# Shaping a minibinder against bacterial arsenate reductase

A loop glycine, offering only bare backbone, lies among the arginines, threonines and acidic residues of the site examined here on bacterial arsenate reductase. All structures and binding outcomes described below are computed, not measured.

Target sequence: MSCEAVAVEIWINPACSKCRSALTVLDAEGADYTVRHYLERPPTAQEIRDVLTRLGLEPWDITRTGEPVAAQLGLDGWPRDATQRDRWIDALATHPILIQRPIITADDGSAVLARSPESVRAALGDPETGTASTDTGRTR

Starting minibinder, 65 residues: GEEEFSEAQERIAKKIREAYENGKKNFSEAEEDLDDEEYELVQKGGWIDRLLKEKYPEVYRAYYA

Predicted starting complex, target first:
Amino acid sequence: MSCEAVAVEIWINPACSKCRSALTVLDAEGADYTVRHYLERPPTAQEIRDVLTRLGLEPWDITRTGEPVAAQLGLDGWPRDATQRDRWIDALATHPILIQRPIITADDGSAVLARSPESVRAALGDPETGTASTDTGRTR
Amino acid sequence: GEEEFSEAQERIAKKIREAYENGKKNFSEAEEDLDDEEYELVQKGGWIDRLLKEKYPEVYRAYYA
């Protein structure tokens, strides 16, 4: 009861098979999670900046460039550098279908682009290293 | 017209066309039929819309219009 598990949030598109697979893994692990339906409640530009920092990625690293709206915007012609970073972020905020999914964010400030069972489990903390937020001094 | 596409690109586009014929309503649903390597090739960008426009214009109009 007093040992708190890491609470995670997972950004879900129900039509995405990687999202459904990630939920299956979270359920199998008994994880404490909440679902963010990010297409219904789009992240703000600031939320996207925060998530990118936690992921250690740039906005073009999480942009689904195969989407028709990417072609409509001409994203292939946008420089992938610091001068255009805010433009890419605004595109993700305006057109959240462009955001690669699922994304898992954790209370410890980390985030994972969770497109494999291994990455989902890593977001919860490797079982051999314990859970992320409940890894007290007594467990290691 | 005359743009040359790789065999892998043509196979992927055919899968997208088949998904369209099987009732997938948009590109995002159709791409679920791709394996991870095919998916990654699509995400490198810049070619799938052009290939569909040239070889499968009905699919292009349905997904990109």

Each round makes a swap in the parent sequence, the best design so far, and is judged against it. The parent changes only where stated.

## 1. Y64E

The binder's Tyr64, in helix 5, hydrogen-bonds to the target's Gly66 backbone and rests against Pro68 and Ala71. The predicted verdict on Y64E is strongly destabilizing for binding. No reliable pose emerges, probably because glutamate replaces a ring with a charge beside a nonpolar patch.

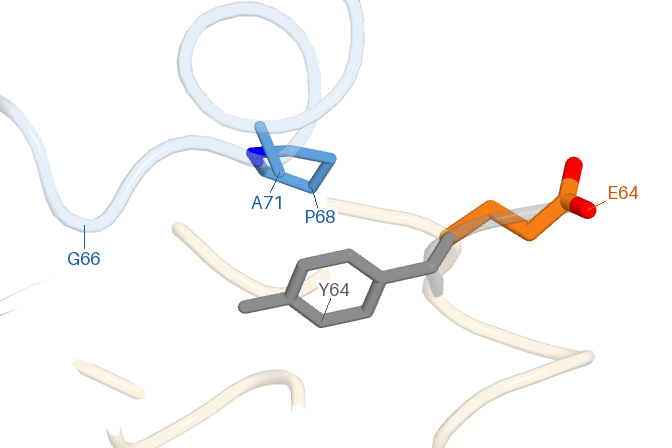
Y64E laid onto the parent's pose, with the old side chain gray, the new one orange and target Gly66, Pro68 and Ala71 blue. Each close-up shows one of several predicted models, with close polar atoms joined by dashes; the description keeps to bonds found in a majority of the models.

## 2. E31Q

In helix 2, binder Glu31 forms a salt bridge with target Arg64 but lies near the like-charged Glu67. If the binder undergoes E31Q, the complex is expected to form less readily. Its placement becomes uncertain, suggesting that the lost attraction outweighs any repulsion relieved.

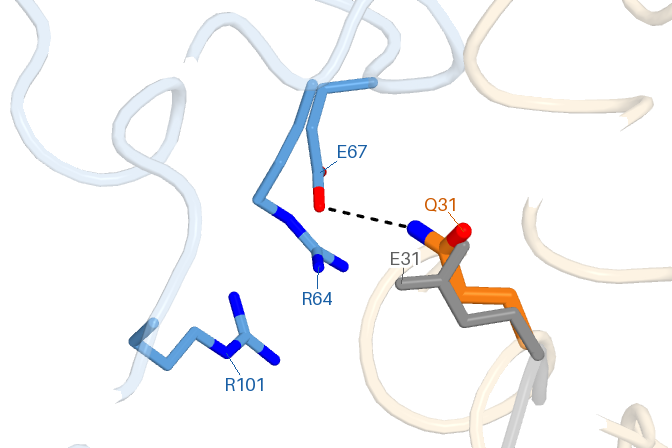
E31Q with target Arg64, Glu67 and Arg101.

## 3. Y39L

Binder Tyr39, in helix 3, hydrogen-bonds to target Arg64 and Gln100 and leans on Arg115. The Y39L variant's modelled grip is looser than before. Leucine only grazes Arg115 and is probably too short to cover this surface.

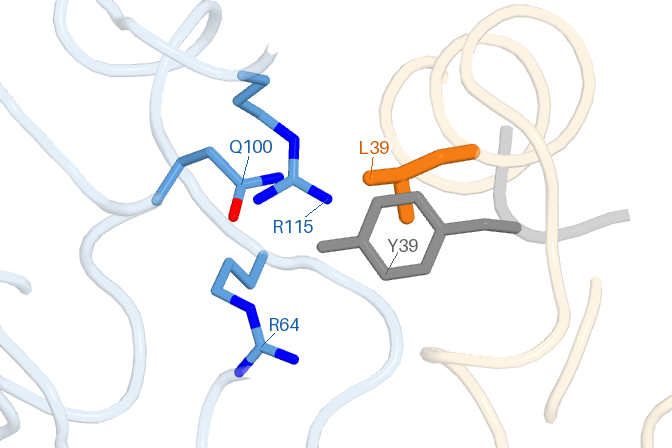
Y39L with target Arg64, Gln100 and Arg115.

## 4. E31I

This swap replaces binder Glu31, the partner of target Arg64, with a branched hydrocarbon. In the E31I variant, the predicted interaction is greatly weakened. No dependable pose is found; isoleucine offers neither charge nor hydrogen bonding, which likely matters beside an arginine.

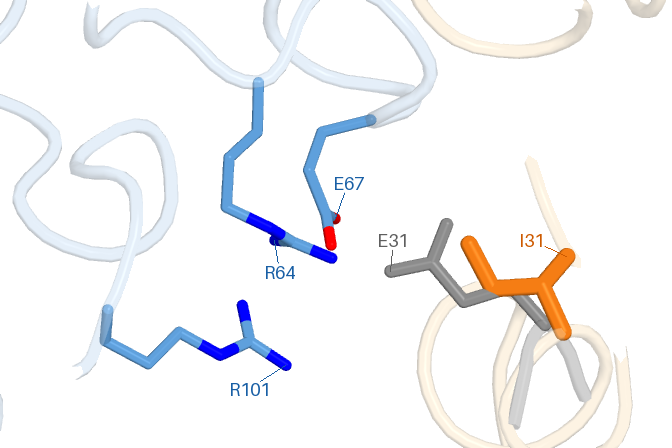
E31I laid onto the parent's pose, with target Arg64, Glu67 and Arg101.

## 5. E7P

Binder Glu7, in helix 1, has no lasting contact with the target. The computed verdict on E7P is stabilizing for binding, and the variant becomes the parent sequence. Proline makes no lasting contact either, so the contacts leave the gain unexplained.

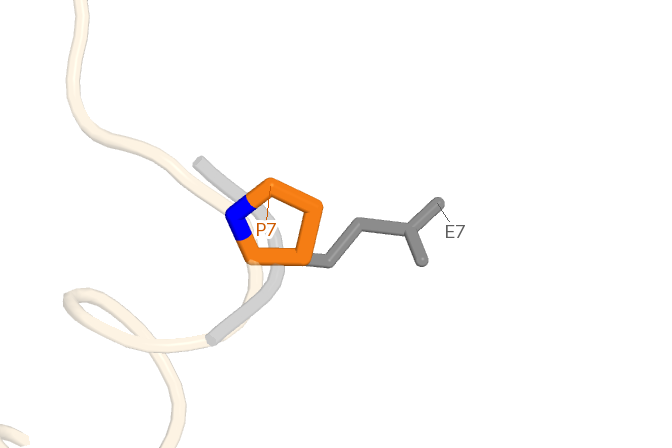
E7P, with no target residue near enough to draw.

## 6. Y64L

Leucine replaces the binder's Tyr64, which touches target Gly66, Pro68 and Ala71. With Y64L, the complex is predicted to form far less readily. The binder has no clear placement, suggesting that hydrophobicity alone cannot stand in for tyrosine.

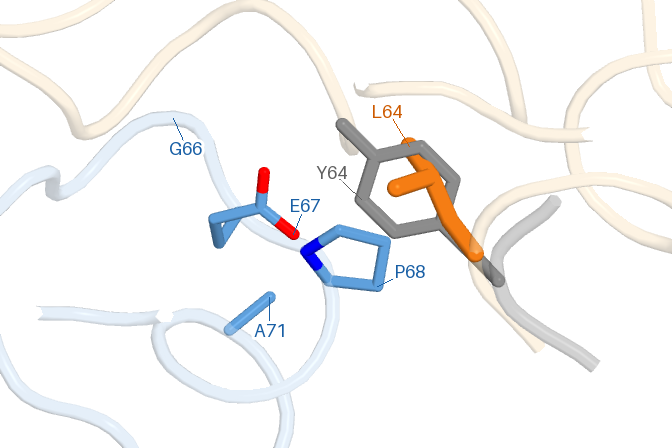
Y64L laid onto the parent's pose, with target Gly66, Glu67, Pro68 and Ala71.

## 7. G46K

Gly46, in a binder loop, lightly brushes target Thr65 and Asp76 in the current parent. The G46K variant's predicted grip is far looser. No trustworthy pose results. Although lysine could in principle pair with Asp76, its long side chain may crowd the loop.

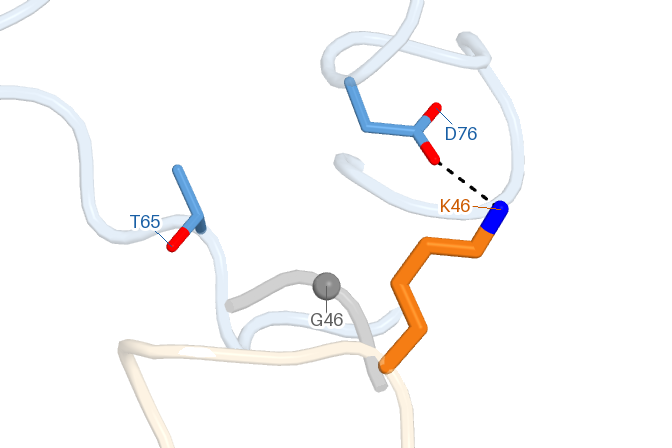
G46K with target Thr65 and Asp76.

## 8. V42Y

Binder Val42, in helix 3, just reaches target Thr65 and Gly66. In the V42Y variant, the modelled interaction is weakened. Tyrosine settles against Gly66 while binder Phe27 loses that contact, so the rings may compete for space.

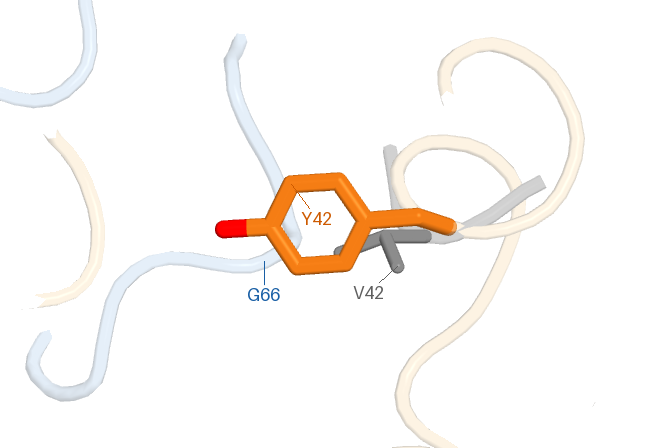
V42Y with target Gly66.

## 9. Y64W

This round enlarges the ring of binder Tyr64, which bonds to target Gly66 and covers Pro68 and Ala71. Y64W is predicted to be strongly destabilizing for binding. The pose is unresolved; tryptophan presumably cannot reproduce the fit of tyrosine's ring and hydroxyl.

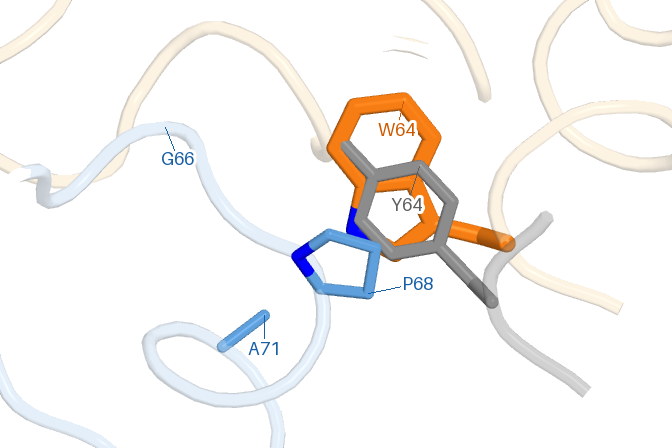
Y64W with target Gly66, Pro68 and Ala71.

## 10. F27Y

Binder Phe27, in helix 2, lies against target Gly66 and Pro68. If the binder undergoes F27Y, the complex is expected to form more readily, and the swap joins E7P in the parent sequence.

Tyr27 keeps those contacts and adds target Glu67. Binder Tyr39 now presses on Gln100, and the Val42 backbone bonds to target Thr65. Meanwhile, binder Glu31 loses a salt bridge to Arg101, Glu32 its packing against Ser17, and Gln43 its bond to the Gly66 backbone. The hydroxyl may seat the ring better along the target loop, though the wider rearrangement could also contribute.

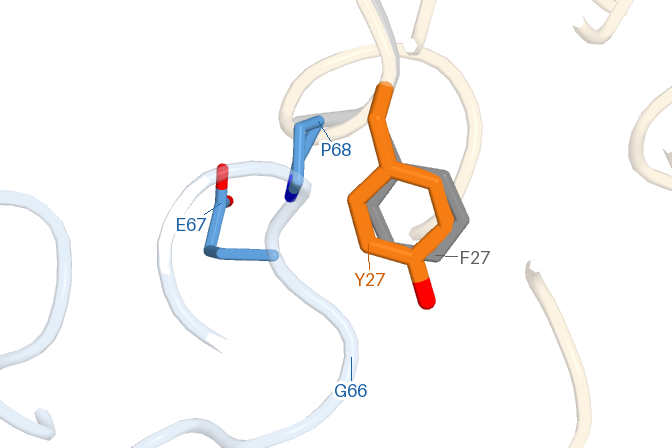
F27Y with target Gly66, Glu67 and Pro68.

## 11. Y39W

Binder Tyr39 now hydrogen-bonds to target Arg64, Gln100 and Arg101 and rests on Gln100 and Arg115. The Y39W variant's computed grip is about as tight as before, so tyrosine stays.

Tryptophan lies against Arg64 and Gln100. Binder Asp36 trades target Lys18 for Arg115, Gln43 trades the Thr65 backbone for that of Trp60, and Glu32 regains its packing against Ser17. A broad aromatic surface, with these adjustments, seems to compensate for tyrosine's hydrogen bonds.

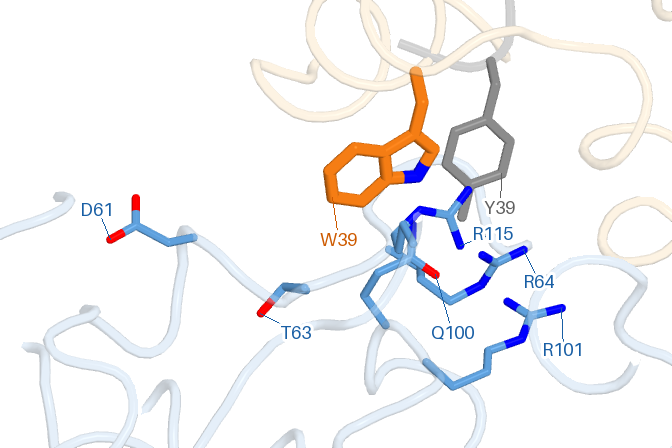
Y39W with target residues including Arg64, Gln100, Arg101 and Arg115.

## 12. Y63I

Binder Tyr63, in helix 5, only skims target Pro68. In the Y63I variant, the predicted interaction is greatly weakened. Isoleucine also skims Pro68, while binder Glu32 gains packing against Ser17 and Tyr39 loses its bond to Arg101. These small shifts hardly explain the loss; the ring may support the binder's own fold.

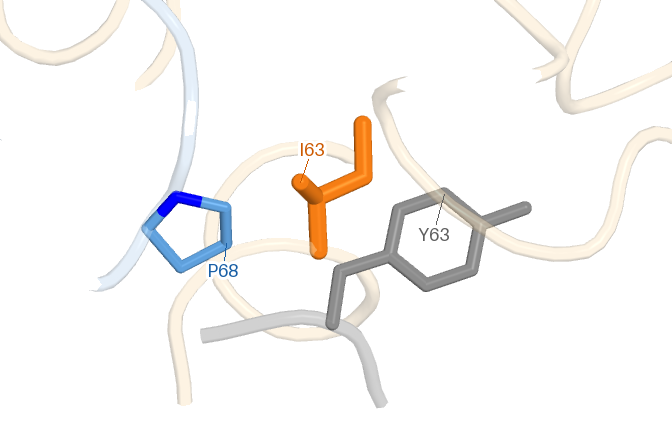
Y63I with target Pro68.

## 13. Y64M

Flexible methionine replaces binder Tyr64 over target Gly66, Pro68 and Ala71. The modelled verdict on Y64M is strongly destabilizing for binding. Methionine retains only Pro68, and binder Val42 and Asp49 lose their respective contacts with target Thr65 and Ala71. Tyrosine's combined packing and hydrogen bonding probably steady the surrounding interface.

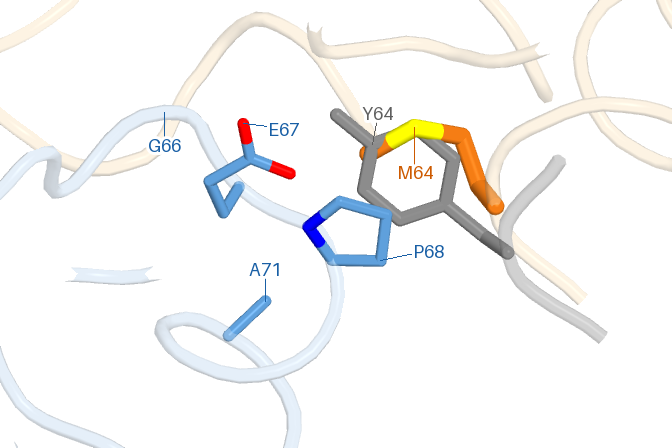
Y64M with target Gly66, Glu67, Pro68 and Ala71.

## 14. Y63T

This swap shrinks binder Tyr63, with its marginal contact to target Pro68. After Y63T, the complex is predicted to form far less readily. Threonine does sit against Pro68, but binder Tyr39 again loses its bond to Arg101. As with isoleucine, the result suggests an indirect, structural role for the ring.

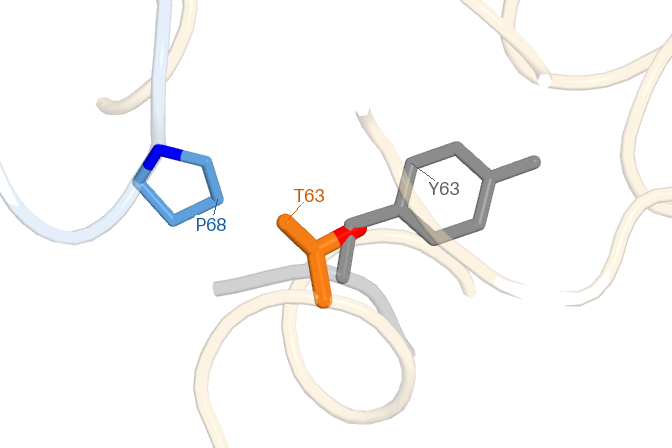
Y63T with target Pro68.

## 15. D36Y

Binder Asp36, in helix 3, forms a salt bridge with target Lys18. The D36Y variant's expected grip is looser than before. Tyrosine finds no stable partner, and binder Tyr39 loses its bonds to Arg64 and Arg101. The charge pair likely helps position this helix.

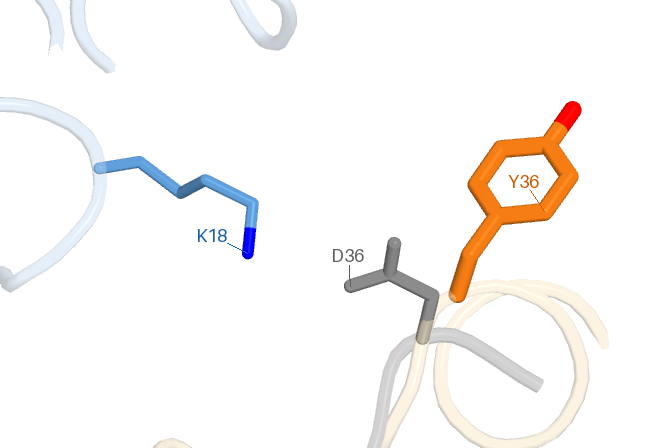
D36Y with target Lys18.

## 16. G46S

The binder's loop residue Gly46 now only grazes target Asp76. In the G46S variant, the computed interaction is roughly preserved, and glycine stays. Serine nestles against Asp76 and bonds to it through its own backbone, while binder Val42 loses its bond to Thr65. A small side chain appears to fit, with gain and loss cancelling.

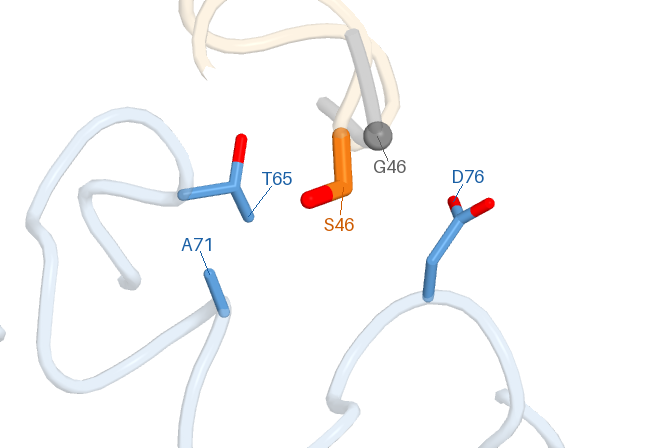
G46S with target Thr65, Ala71 and Asp76.

## 17. D49S

Binder Asp49, in helix 4, rests against target Ala71. The predicted verdict on D49S is strongly stabilizing for binding, and the swap is kept. Serine scarcely reaches Ala71, so its own contacts do not explain the gain. Removing a negative charge from a nonpolar contact, in the vicinity of target Asp76, may relieve a penalty.

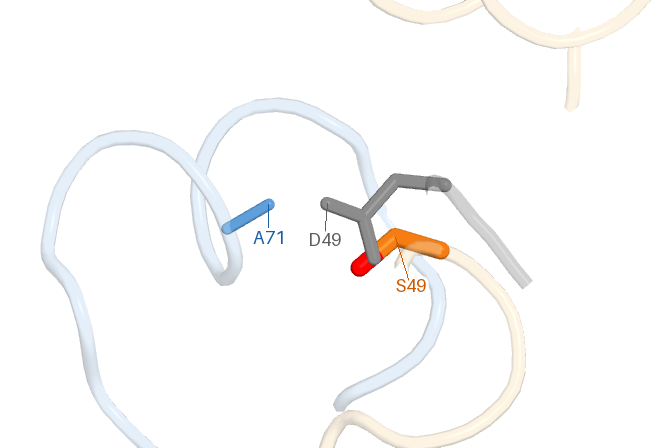
D49S with target Ala71.

## The resulting design

The best design is E7P+F27Y+D49S, predicted to bind far better than the start through a confidently modelled interface.

Final sequence: GEEEFSPAQERIAKKIREAYENGKKNYSEAEEDLDDEEYELVQKGGWISRLLKEKYPEVYRAYYA

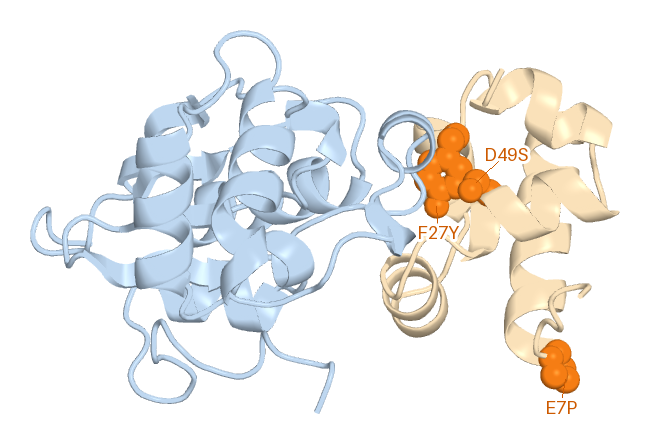
The final complex, with the target pale blue, the binder pale orange and side chains that differ from the start as orange spheres.

## What this target wants from a binder

The predictions favor tyrosines around the target's Gly66 and Pro68. Binder position 64 appears to need both ring packing and a hydrogen bond to the target backbone, since glutamate, leucine, tryptophan and methionine all fare far worse. Position 27 prefers tyrosine to phenylalanine, and Tyr63 matters despite its slight contact.

They also favor acidic residues opposite the target's basic ones. In the final model, binder Glu31 pairs with Arg64 and Arg101, Asp36 with Lys18, and the untested Glu32 with Arg101. Binder position 39 suits a large aromatic, either tyrosine or tryptophan.

Near target Thr65, Ala71 and Asp76, where the binder's backbone supplies hydrogen bonds and its Arg50 pairs with Asp76, the predictions favor compact residues: valine at binder position 42, glycine or serine at 46, and serine at 49. Proline at 7 helps for reasons the contacts do not reveal. The changes to avoid are added bulk at 42 or 46, lost charge at 31 or 36, and loss of the ring at 39, 63 or 64.